# Designing a nanobody against a Bacillaceae flagellar protein

Target, a flagellar protein from Bacillaceae (possibly a single domain of it): MNKLGFQANPAHVLSQPKLPLRQKPIIQQGFQHHFQAAVSPTEKLTISKHAQMRMNERNIQIAPQTWGKIEGKANEAKKMGVTESLIITDNAALIISTKNNKVITVMDRDEASSQIFTNINGTIILD

Starting nanobody, numbered sequentially like the target: EVQLVESGGGLVQAGGSLRLSCVASGINANLDYMAWYRQPPGNERDWVATIVGDLPLYADSVKGRFTVSRDNAKNTLYLQMNSLEPEDTATYYCWDDLNEIWGQGTLVTVSS

The predicted pose of the binder on its target:
Amino acid sequence: MNKLGFQANPAHVLSQPKLPLRQKPIIQQGFQHHFQAAVSPTEKLTISKHAQMRMNERNIQIAPQTWGKIEGKANEAKKMGVTESLIITDNAALIISTKNNKVITVMDRDEASSQIFTNINGTIILD
Amino acid sequence: EVQLVESGGGLVQAGGSLRLSCVASGINANLDYMAWYRQPPGNERDWVATIVGDLPLYADSVKGRFTVSRDNAKNTLYLQMNSLEPEDTATYYCWDDLNEIWGQGTLVTVSS
Repeated sequence: MNKLGFQANPAHVLSQPKLPLRQKPIIQQGFQHHFQAAVSPTEKLTISKHAQMRMNERNIQIAPQTWGKIEGKANEAKKMGVTESLIITDNAALIISTKNNKVITVMDRDEASSQIFTNINGTIILD
Repeated sequence: EVQLVESGGGLVQAGGSLRLSCVASGINANLDYMAWYRQPPGNERDWVATIVGDLPLYADSVKGRFTVSRDNAKNTLYLQMNSLEPEDTATYYCWDDLNEIWGQGTLVTVSS
């Protein structure tokens, strides 16, 4: 059972004149549930099968904390209207679809240096 | 239900060119995240090219010789293959990354 928030004002108590109907109390999710939901309100990225295969073939490792930074920056970019972003890390380059919350491909920096990145509308550099 | 049908394969001499087509059909057909792979005889499938929206990316072995493109009006992904070499001999497959579906493949044979 989610932890109930107690609120004296809109749920069981006086309606203010400009507000519509009395509302029942806002029921919060359980505190343990809420901890995980509250620390994860950002949209999660999924990694495409193509990207997984490329990471395996090229032996590309991205640390969990770097993935967290990637997700955070991708969410920021999405709010700015970016739909496809290039993300550069110390050992990798990624193409992210922010509109589908998906990592489309991953390459090492050597492969990235031989590509020409056109028609992306965002670039994020992480060190 | 999305379906992919490749065509345009055949026998060609080294130095020649072919254009492969992959027609996507179905209500949710979408060409935004598409790729070409190839499977040489007796080998695993290898990545050839990817298109992300209008961004093309290529494997090193085909850069400068192959061009991936799309025609959204025809729901068709293309692979223009120039300066073909015998090592390009393979069955070529298109891959829809969003729907995770392969086409049936089209055979390309490059003779020396």

All structures and binding outcomes described here were predicted computationally, not measured.

## The CDR2 and CDR3 contacts

The first design carried L55Q, a CDR2 mutation predicted to improve binding. Leu55 had rested against the target's Ile95, Phe117 and Thr118. Gln55 hydrogen-bonded to the backbone of target Ile116, Thr118 and Asn119 while lying against Phe117, Asn119 and Ile120. Its amide probably satisfied backbone groups with which leucine could not pair. This design became the parent sequence, the basis for further mutation and comparison.

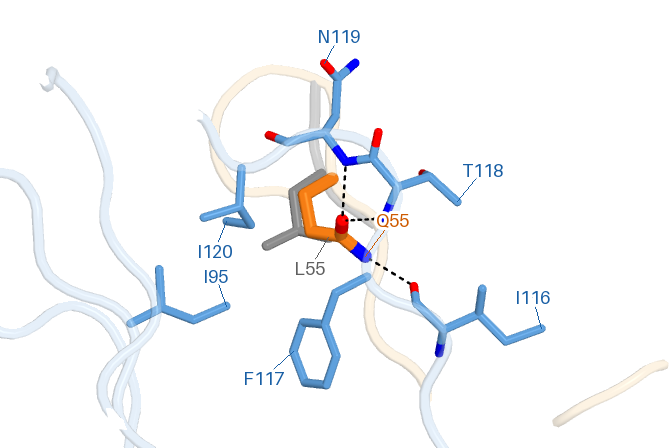
L55Q beside target Ile95 and the Ile116–Ile120 loop, with the old side chain gray, the new one orange and target residues blue. Here and below, any dashes link polar atoms that lie close in one sampled model; the discussion ignores those that don't recur across predictions.

What E100G did, relative to the parent sequence, was reduce predicted binding. Glu100 in CDR3 had leaned on the target's Lys49, whereas glycine made no lasting contact. Losing both that surface and a negative charge near lysine could account for the decline, and Glu100 was retained.

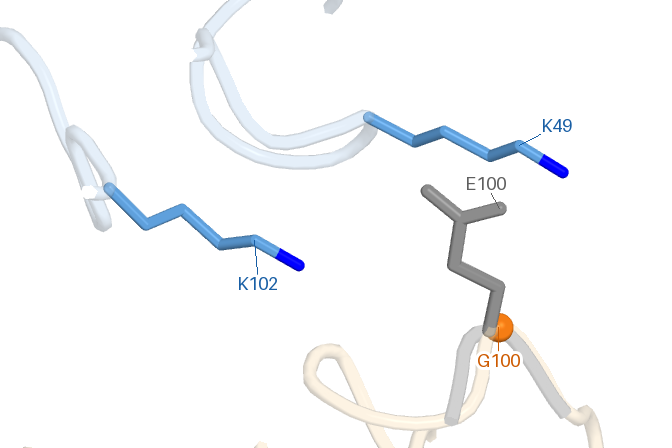
E100G near target Lys49 and Lys102.

Taken alone, Q55F was expected to bind far less tightly than the parent sequence. The model could not place this variant reliably on the target. Phenylalanine is bulky and cannot reproduce glutamine's hydrogen bonds to the target loop, so both size and chemistry may have counted against it. Gln55 stayed.

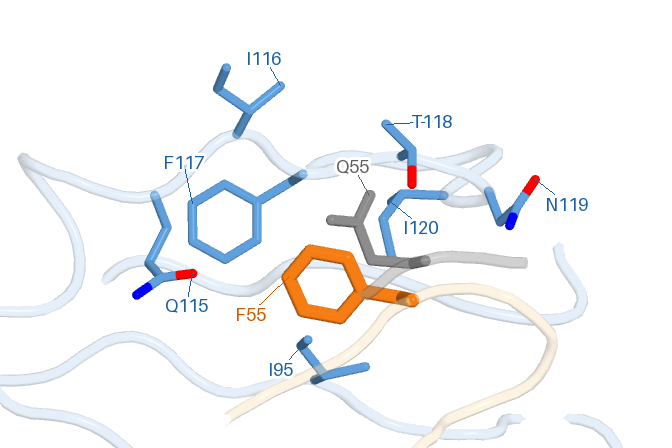
Q55F beside target Ile95 and the Gln115–Ile120 loop.

With D97R in CDR3, the binder was predicted to bind much worse. Asp97 had hydrogen-bonded to the target's Ser48 and, through its backbone, to Lys102; the variant had no dependable binding geometry. A long, positive side chain plausibly fitted poorly near target Lys49 and His50. The mutation was discarded.

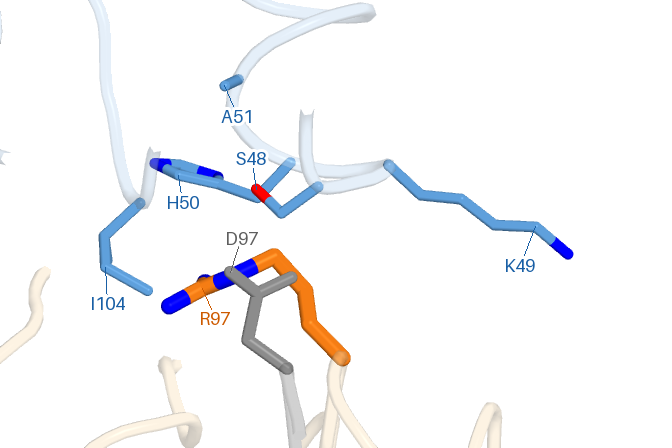
D97R laid onto the earlier design's pose, with target Ser48, Lys49, His50, Ala51 and Ile104.

The effect of E100Y was a large drop in predicted binding. Tyr100 formed a hydrogen bond to the target's Lys102 but gave up glutamate's contact with Lys49. Both neutral replacements had now fared worse, suggesting that this lysine-rich patch preferred an acid. Glu100 remained.

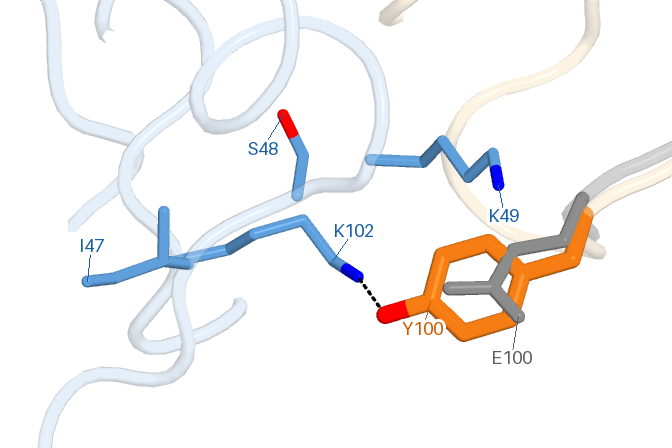
E100Y with target Ile47, Ser48, Lys49 and Lys102.

On its own, Y58E in CDR2 was expected to weaken binding. Residue 58 kept its backbone hydrogen bond to the target's Gln115, while the binder's Lys63 traded a hydrogen bond to target Ser114 for one to Gln115. These small changes did not clearly explain the loss. Tyr58 was kept.

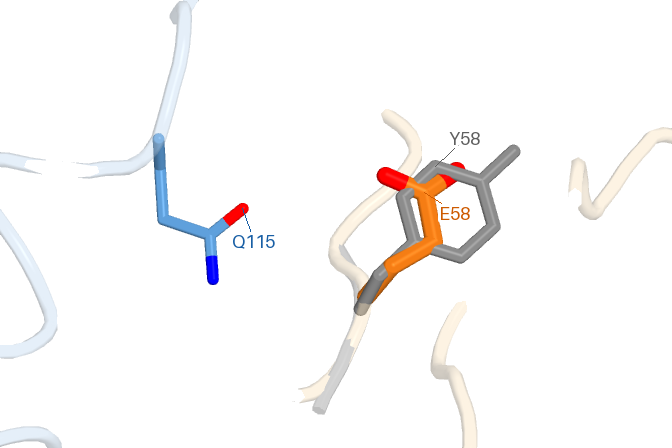
Y58E beside target Gln115.

## The target's strands and neighboring helices

When Y33I was made in CDR1, predicted binding became far worse. Tyr33 had hydrogen-bonded to the target's Glu84 and Ser97 and lain against both, as well as Ile104. Isoleucine retained only the Ile104 contact, and the binder's Asp32 lost its salt bridge to target Lys99. New contacts elsewhere apparently did not compensate, and the parent sequence stood.

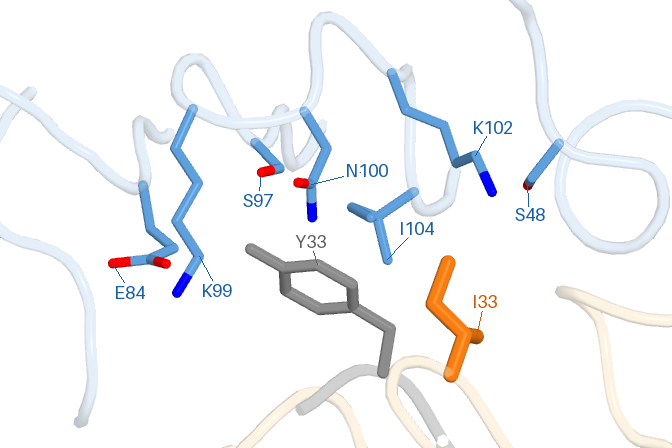
Y33I with target Glu84, Ser97, Lys99, Asn100 and Ile104.

What D97L did to predicted binding was improve it. Leucine gave up aspartate's hydrogen bond to the target's Ser48 but settled against His50 and preserved the backbone bond to Lys102. Nearby, the binder's Leu98 gained a backbone hydrogen bond to Lys102, and its Glu100 gained a salt bridge to that lysine and a hydrogen bond to the Lys49 backbone. A nonpolar side chain seemed to seat CDR3 better than either charged one, although CDR2 lost some contact with target Asn119 and Ile120. The L55Q/D97L design became the parent sequence.

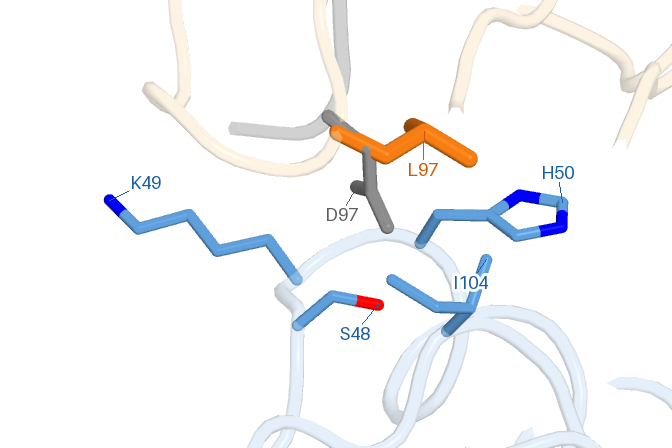
D97L with target Ser48, Lys49, His50 and Ile104.

Taken alone, Y33M was expected to bind much less tightly than this parent sequence. Methionine touched the target's Asn100 and Ile104 but lacked tyrosine's hydrogen bonds to Glu84 and Ser97. The backbone bond from binder Leu97 to target Lys102 also disappeared, suggesting a disturbance that reached CDR3. The mutation was dropped.

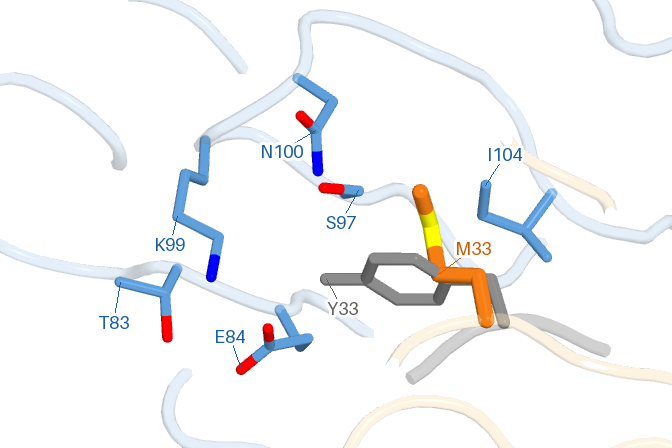
Y33M with target Glu84, Ser97, Lys99, Asn100 and Ile104.

With Y33P, the binder was predicted to bind far worse. Proline contacted only the target's Ile104, and the links from binder Asp32 to target Lys99 and from binder Leu97 to target Lys102 were lost. Its ring may also have constrained the CDR1 backbone unfavorably. The parent sequence was unchanged.

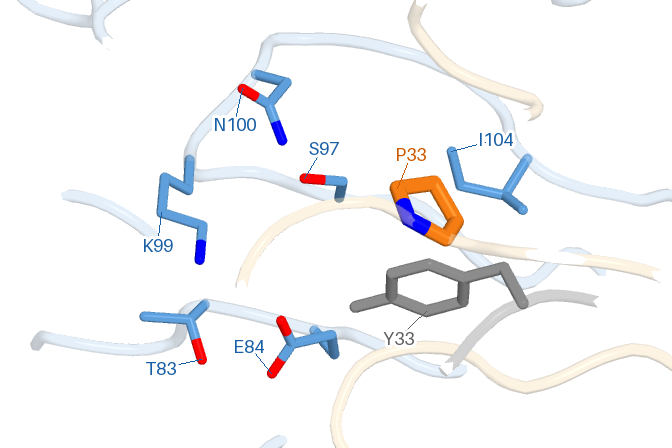
Y33P with target Glu84, Ser97, Lys99, Asn100 and Ile104.

## The flanks of CDR2 and CDR3

Y58F did essentially nothing to predicted binding. In this background, neither tyrosine nor phenylalanine contacted the target persistently, so the hydroxyl appeared dispensable. Given the earlier glutamate result, the ring or its lack of charge may have mattered more. The mutation was not carried forward.

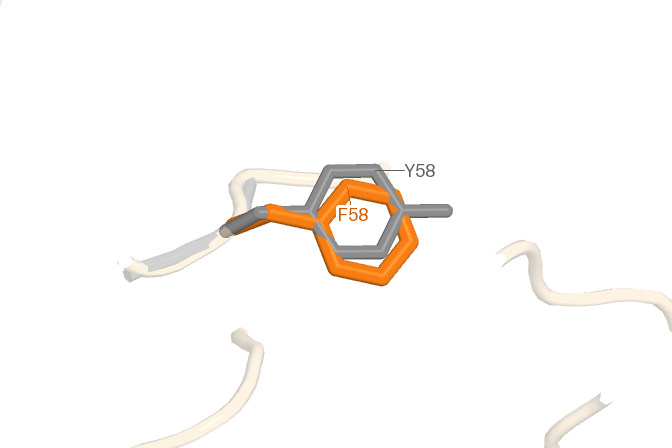
Y58F, with no target residue close enough to be drawn.

By itself, L57Q in CDR2 was expected to weaken binding greatly. Leu57 had rested on the target's Gln115, whereas glutamine merely grazed Ile95, Thr105, Met107, Gln115 and Phe117. Unlike at binder position 55, the amide found no hydrogen-bond partner and was probably ill suited to these largely nonpolar surroundings. Leu57 was retained.

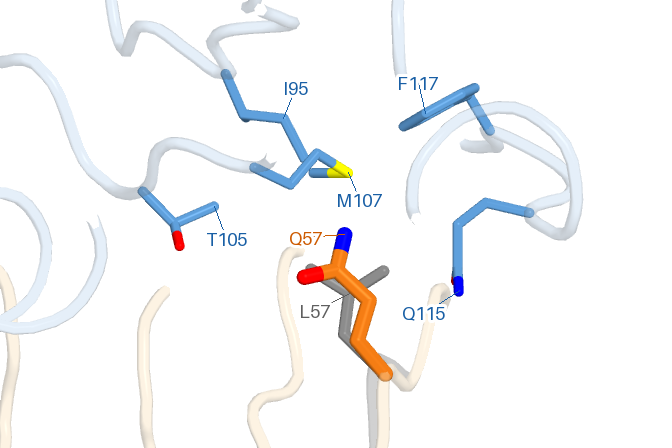
L57Q among target Ile95, Thr105, Met107, Gln115 and Phe117.

When L98I was made in CDR3, the binder was predicted to bind about equally well. Isoleucine preserved the contact with the target's Asn100 and the backbone hydrogen bond to Lys102, and also lay against that lysine. The site seemed to accept either isomer, and Leu98 stayed.

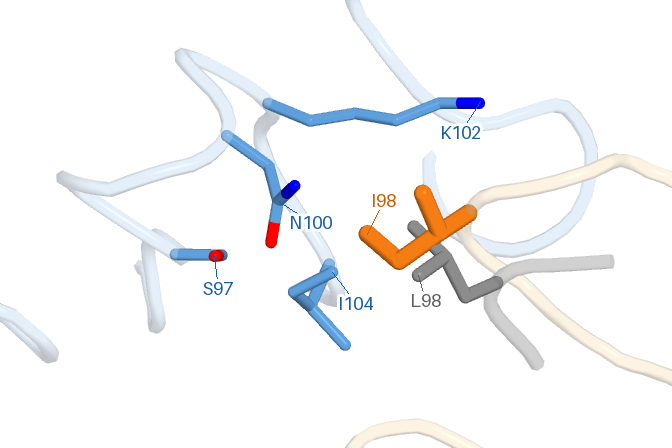
L98I with target Ser97, Asn100, Lys102 and Ile104.

## CDR1 and the adjacent CDR2 loop

What Y33W did was reduce predicted binding sharply. The nanobody shifted on the target, and tryptophan lay against Ile95, Asn119 and Ile120 instead of tyrosine's partners. Binder Asp32 lost its salt bridge to target Lys99, and binder Gln55 lost its hold on target Ile116 and Phe117. The larger ring probably did not fit the original site. The mutation was set aside.

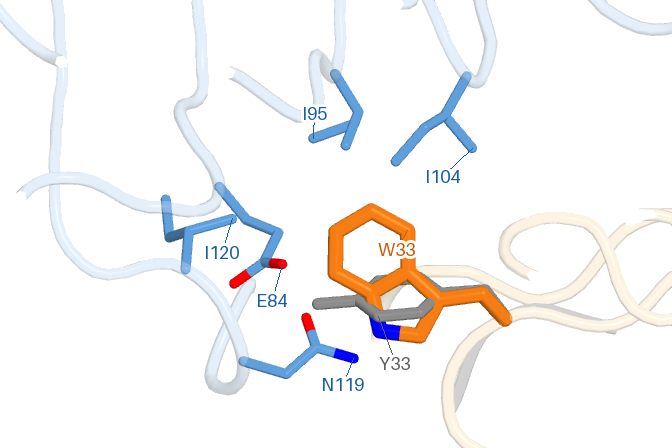
Y33W with the old binder laid onto the new pose, showing target Glu84, Ile95, Ile104, Asn119 and Ile120.

Taken alone, Y33R was expected to bind far less tightly than the parent sequence. Arginine might in principle have paired with the target's Glu84, but no reliable complex emerged. Its length and the positive charge of nearby target Lys99 were possible obstacles. It was not adopted.

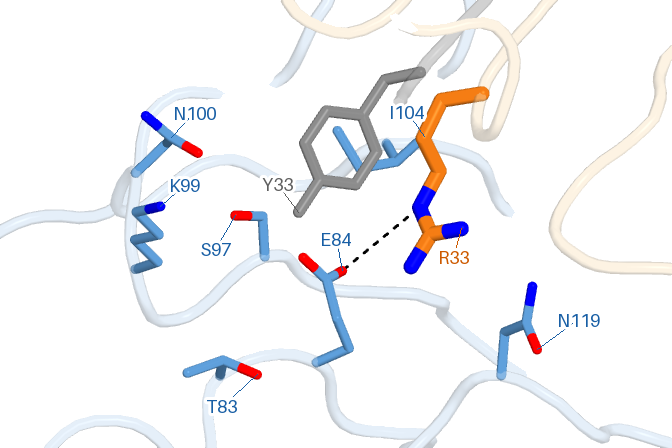
Y33R with target Glu84, Ser97, Lys99, Ile104 and Asn119.

With Y33S, the binder was predicted to bind better. Serine lost tyrosine's hydrogen bonds and touched only the target's Ile104. Elsewhere, binder Val52 gained contact with Ile104 and binder Asp54 with target Asn119, while binder Asp32 came close to the like-charged target Glu84. The contacts did not explain the gain, since Y33P had made similar CDR2 contacts. Perhaps a small polar residue let the loops settle without proline's rigidity. The L55Q/D97L/Y33S design became the parent sequence.

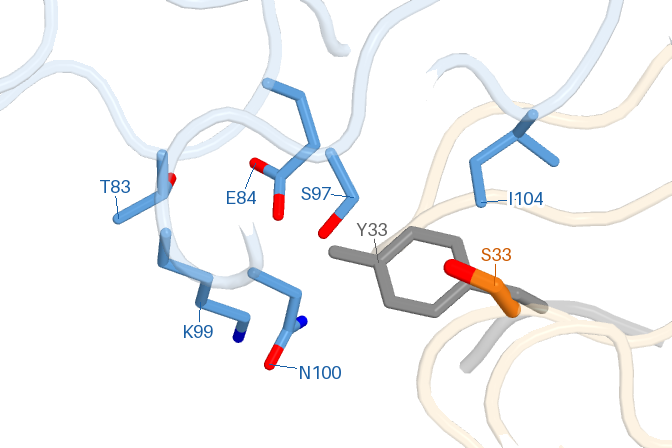
Y33S with target Glu84, Ser97, Lys99, Asn100 and Ile104.

The effect of P56Y in CDR2 was a large fall in predicted binding. Pro56 had only brushed the target's Ile116 and Thr118, and tyrosine made no stable contact. The neighboring binder residue, Gln55, lost both its packing and its hydrogen bond with target Asn119. Proline therefore probably served to shape the loop, and it was kept.

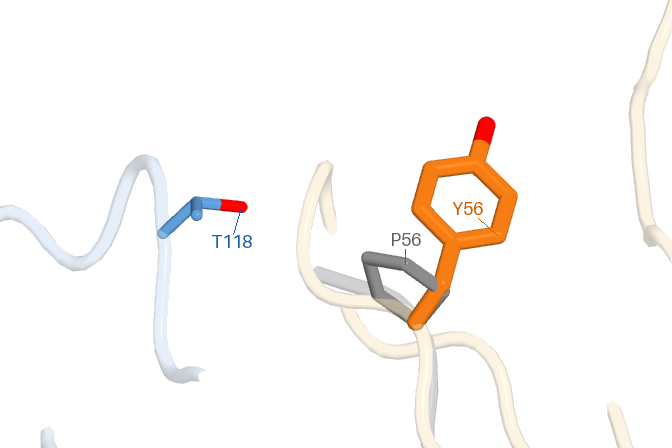
P56Y near target Thr118.

On its own, D54W in CDR2 was expected to bind about as tightly as the parent sequence. Tryptophan still lay against the target's Asn119, though Asp54's backbone hydrogen bond to that residue was lost. The position appeared to tolerate bulk without benefiting from it, and Asp54 remained.

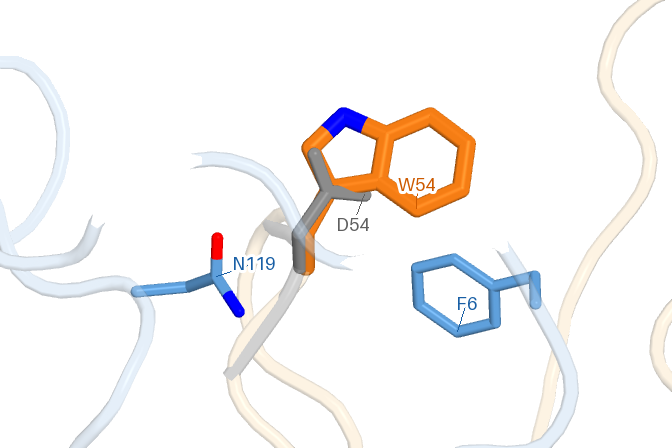
D54W with the old binder laid onto the new pose, showing target Phe6 and Asn119.

When D32S was made in CDR1, predicted binding became worse. Asp32 had formed a salt bridge with the target's Lys99 and a hydrogen bond to Ser97, whereas serine scarcely reached Asn100. Those interactions apparently outweighed any repulsion from target Glu84, so Asp32 was retained.

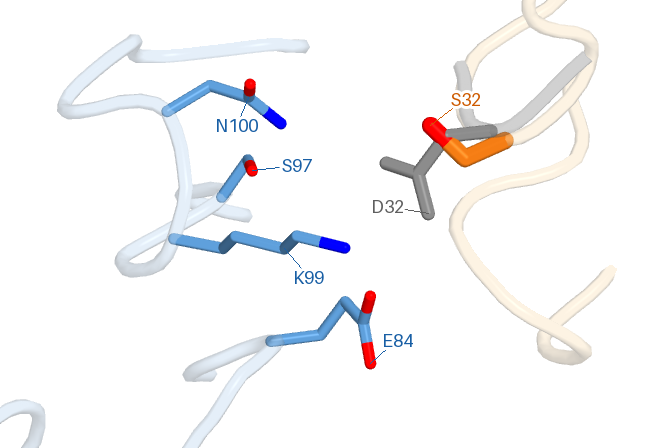
D32S with target Glu84, Ser97, Lys99 and Asn100.

## The interface as a whole

The best design, Y33S/L55Q/D97L, had a confidently modelled interface and was predicted to bind far better than the starting nanobody.

Its sequence: EVQLVESGGGLVQAGGSLRLSCVASGINANLDSMAWYRQPPGNERDWVATIVGDQPLYADSVKGRFTVSRDNAKNTLYLQMNSLEPEDTATYYCWDLLNEIWGQGTLVTVSS

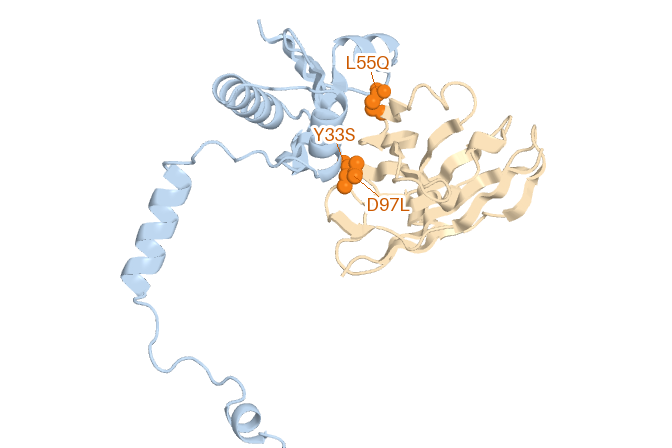
The final complex, with the target pale blue, the binder pale orange and the side chains that differ from the start as orange spheres.

In CDR2, the predictions favored glutamine at binder position 55 to bond with the backbone of the target's Ile116–Asn119 loop, proline at 56 to support it, and leucine at 57 against target Met107 and Phe117. In CDR3, they favored leucine at 97 against target His50 and Ile104, and glutamate at 100 between target Lys49 and Lys102. In CDR1, they favored aspartate at 32 for target Lys99 and serine at 33, where tyrosine was the only workable alternative tested. The binder's Tyr37, Trp47 and Trp95 also covered the target's Lys49–Arg54 helix, although their contributions were never tested.

The predictions tolerated tryptophan at binder position 54, phenylalanine at 58 and isoleucine at 98. They disfavored the aromatic replacements at 55, 56 and 100, glutamine at 57, glutamate at 58, arginine at 97, and removal of the acids at 32 and 100. At position 33, isoleucine, methionine, proline, tryptophan and arginine all carried large predicted penalties.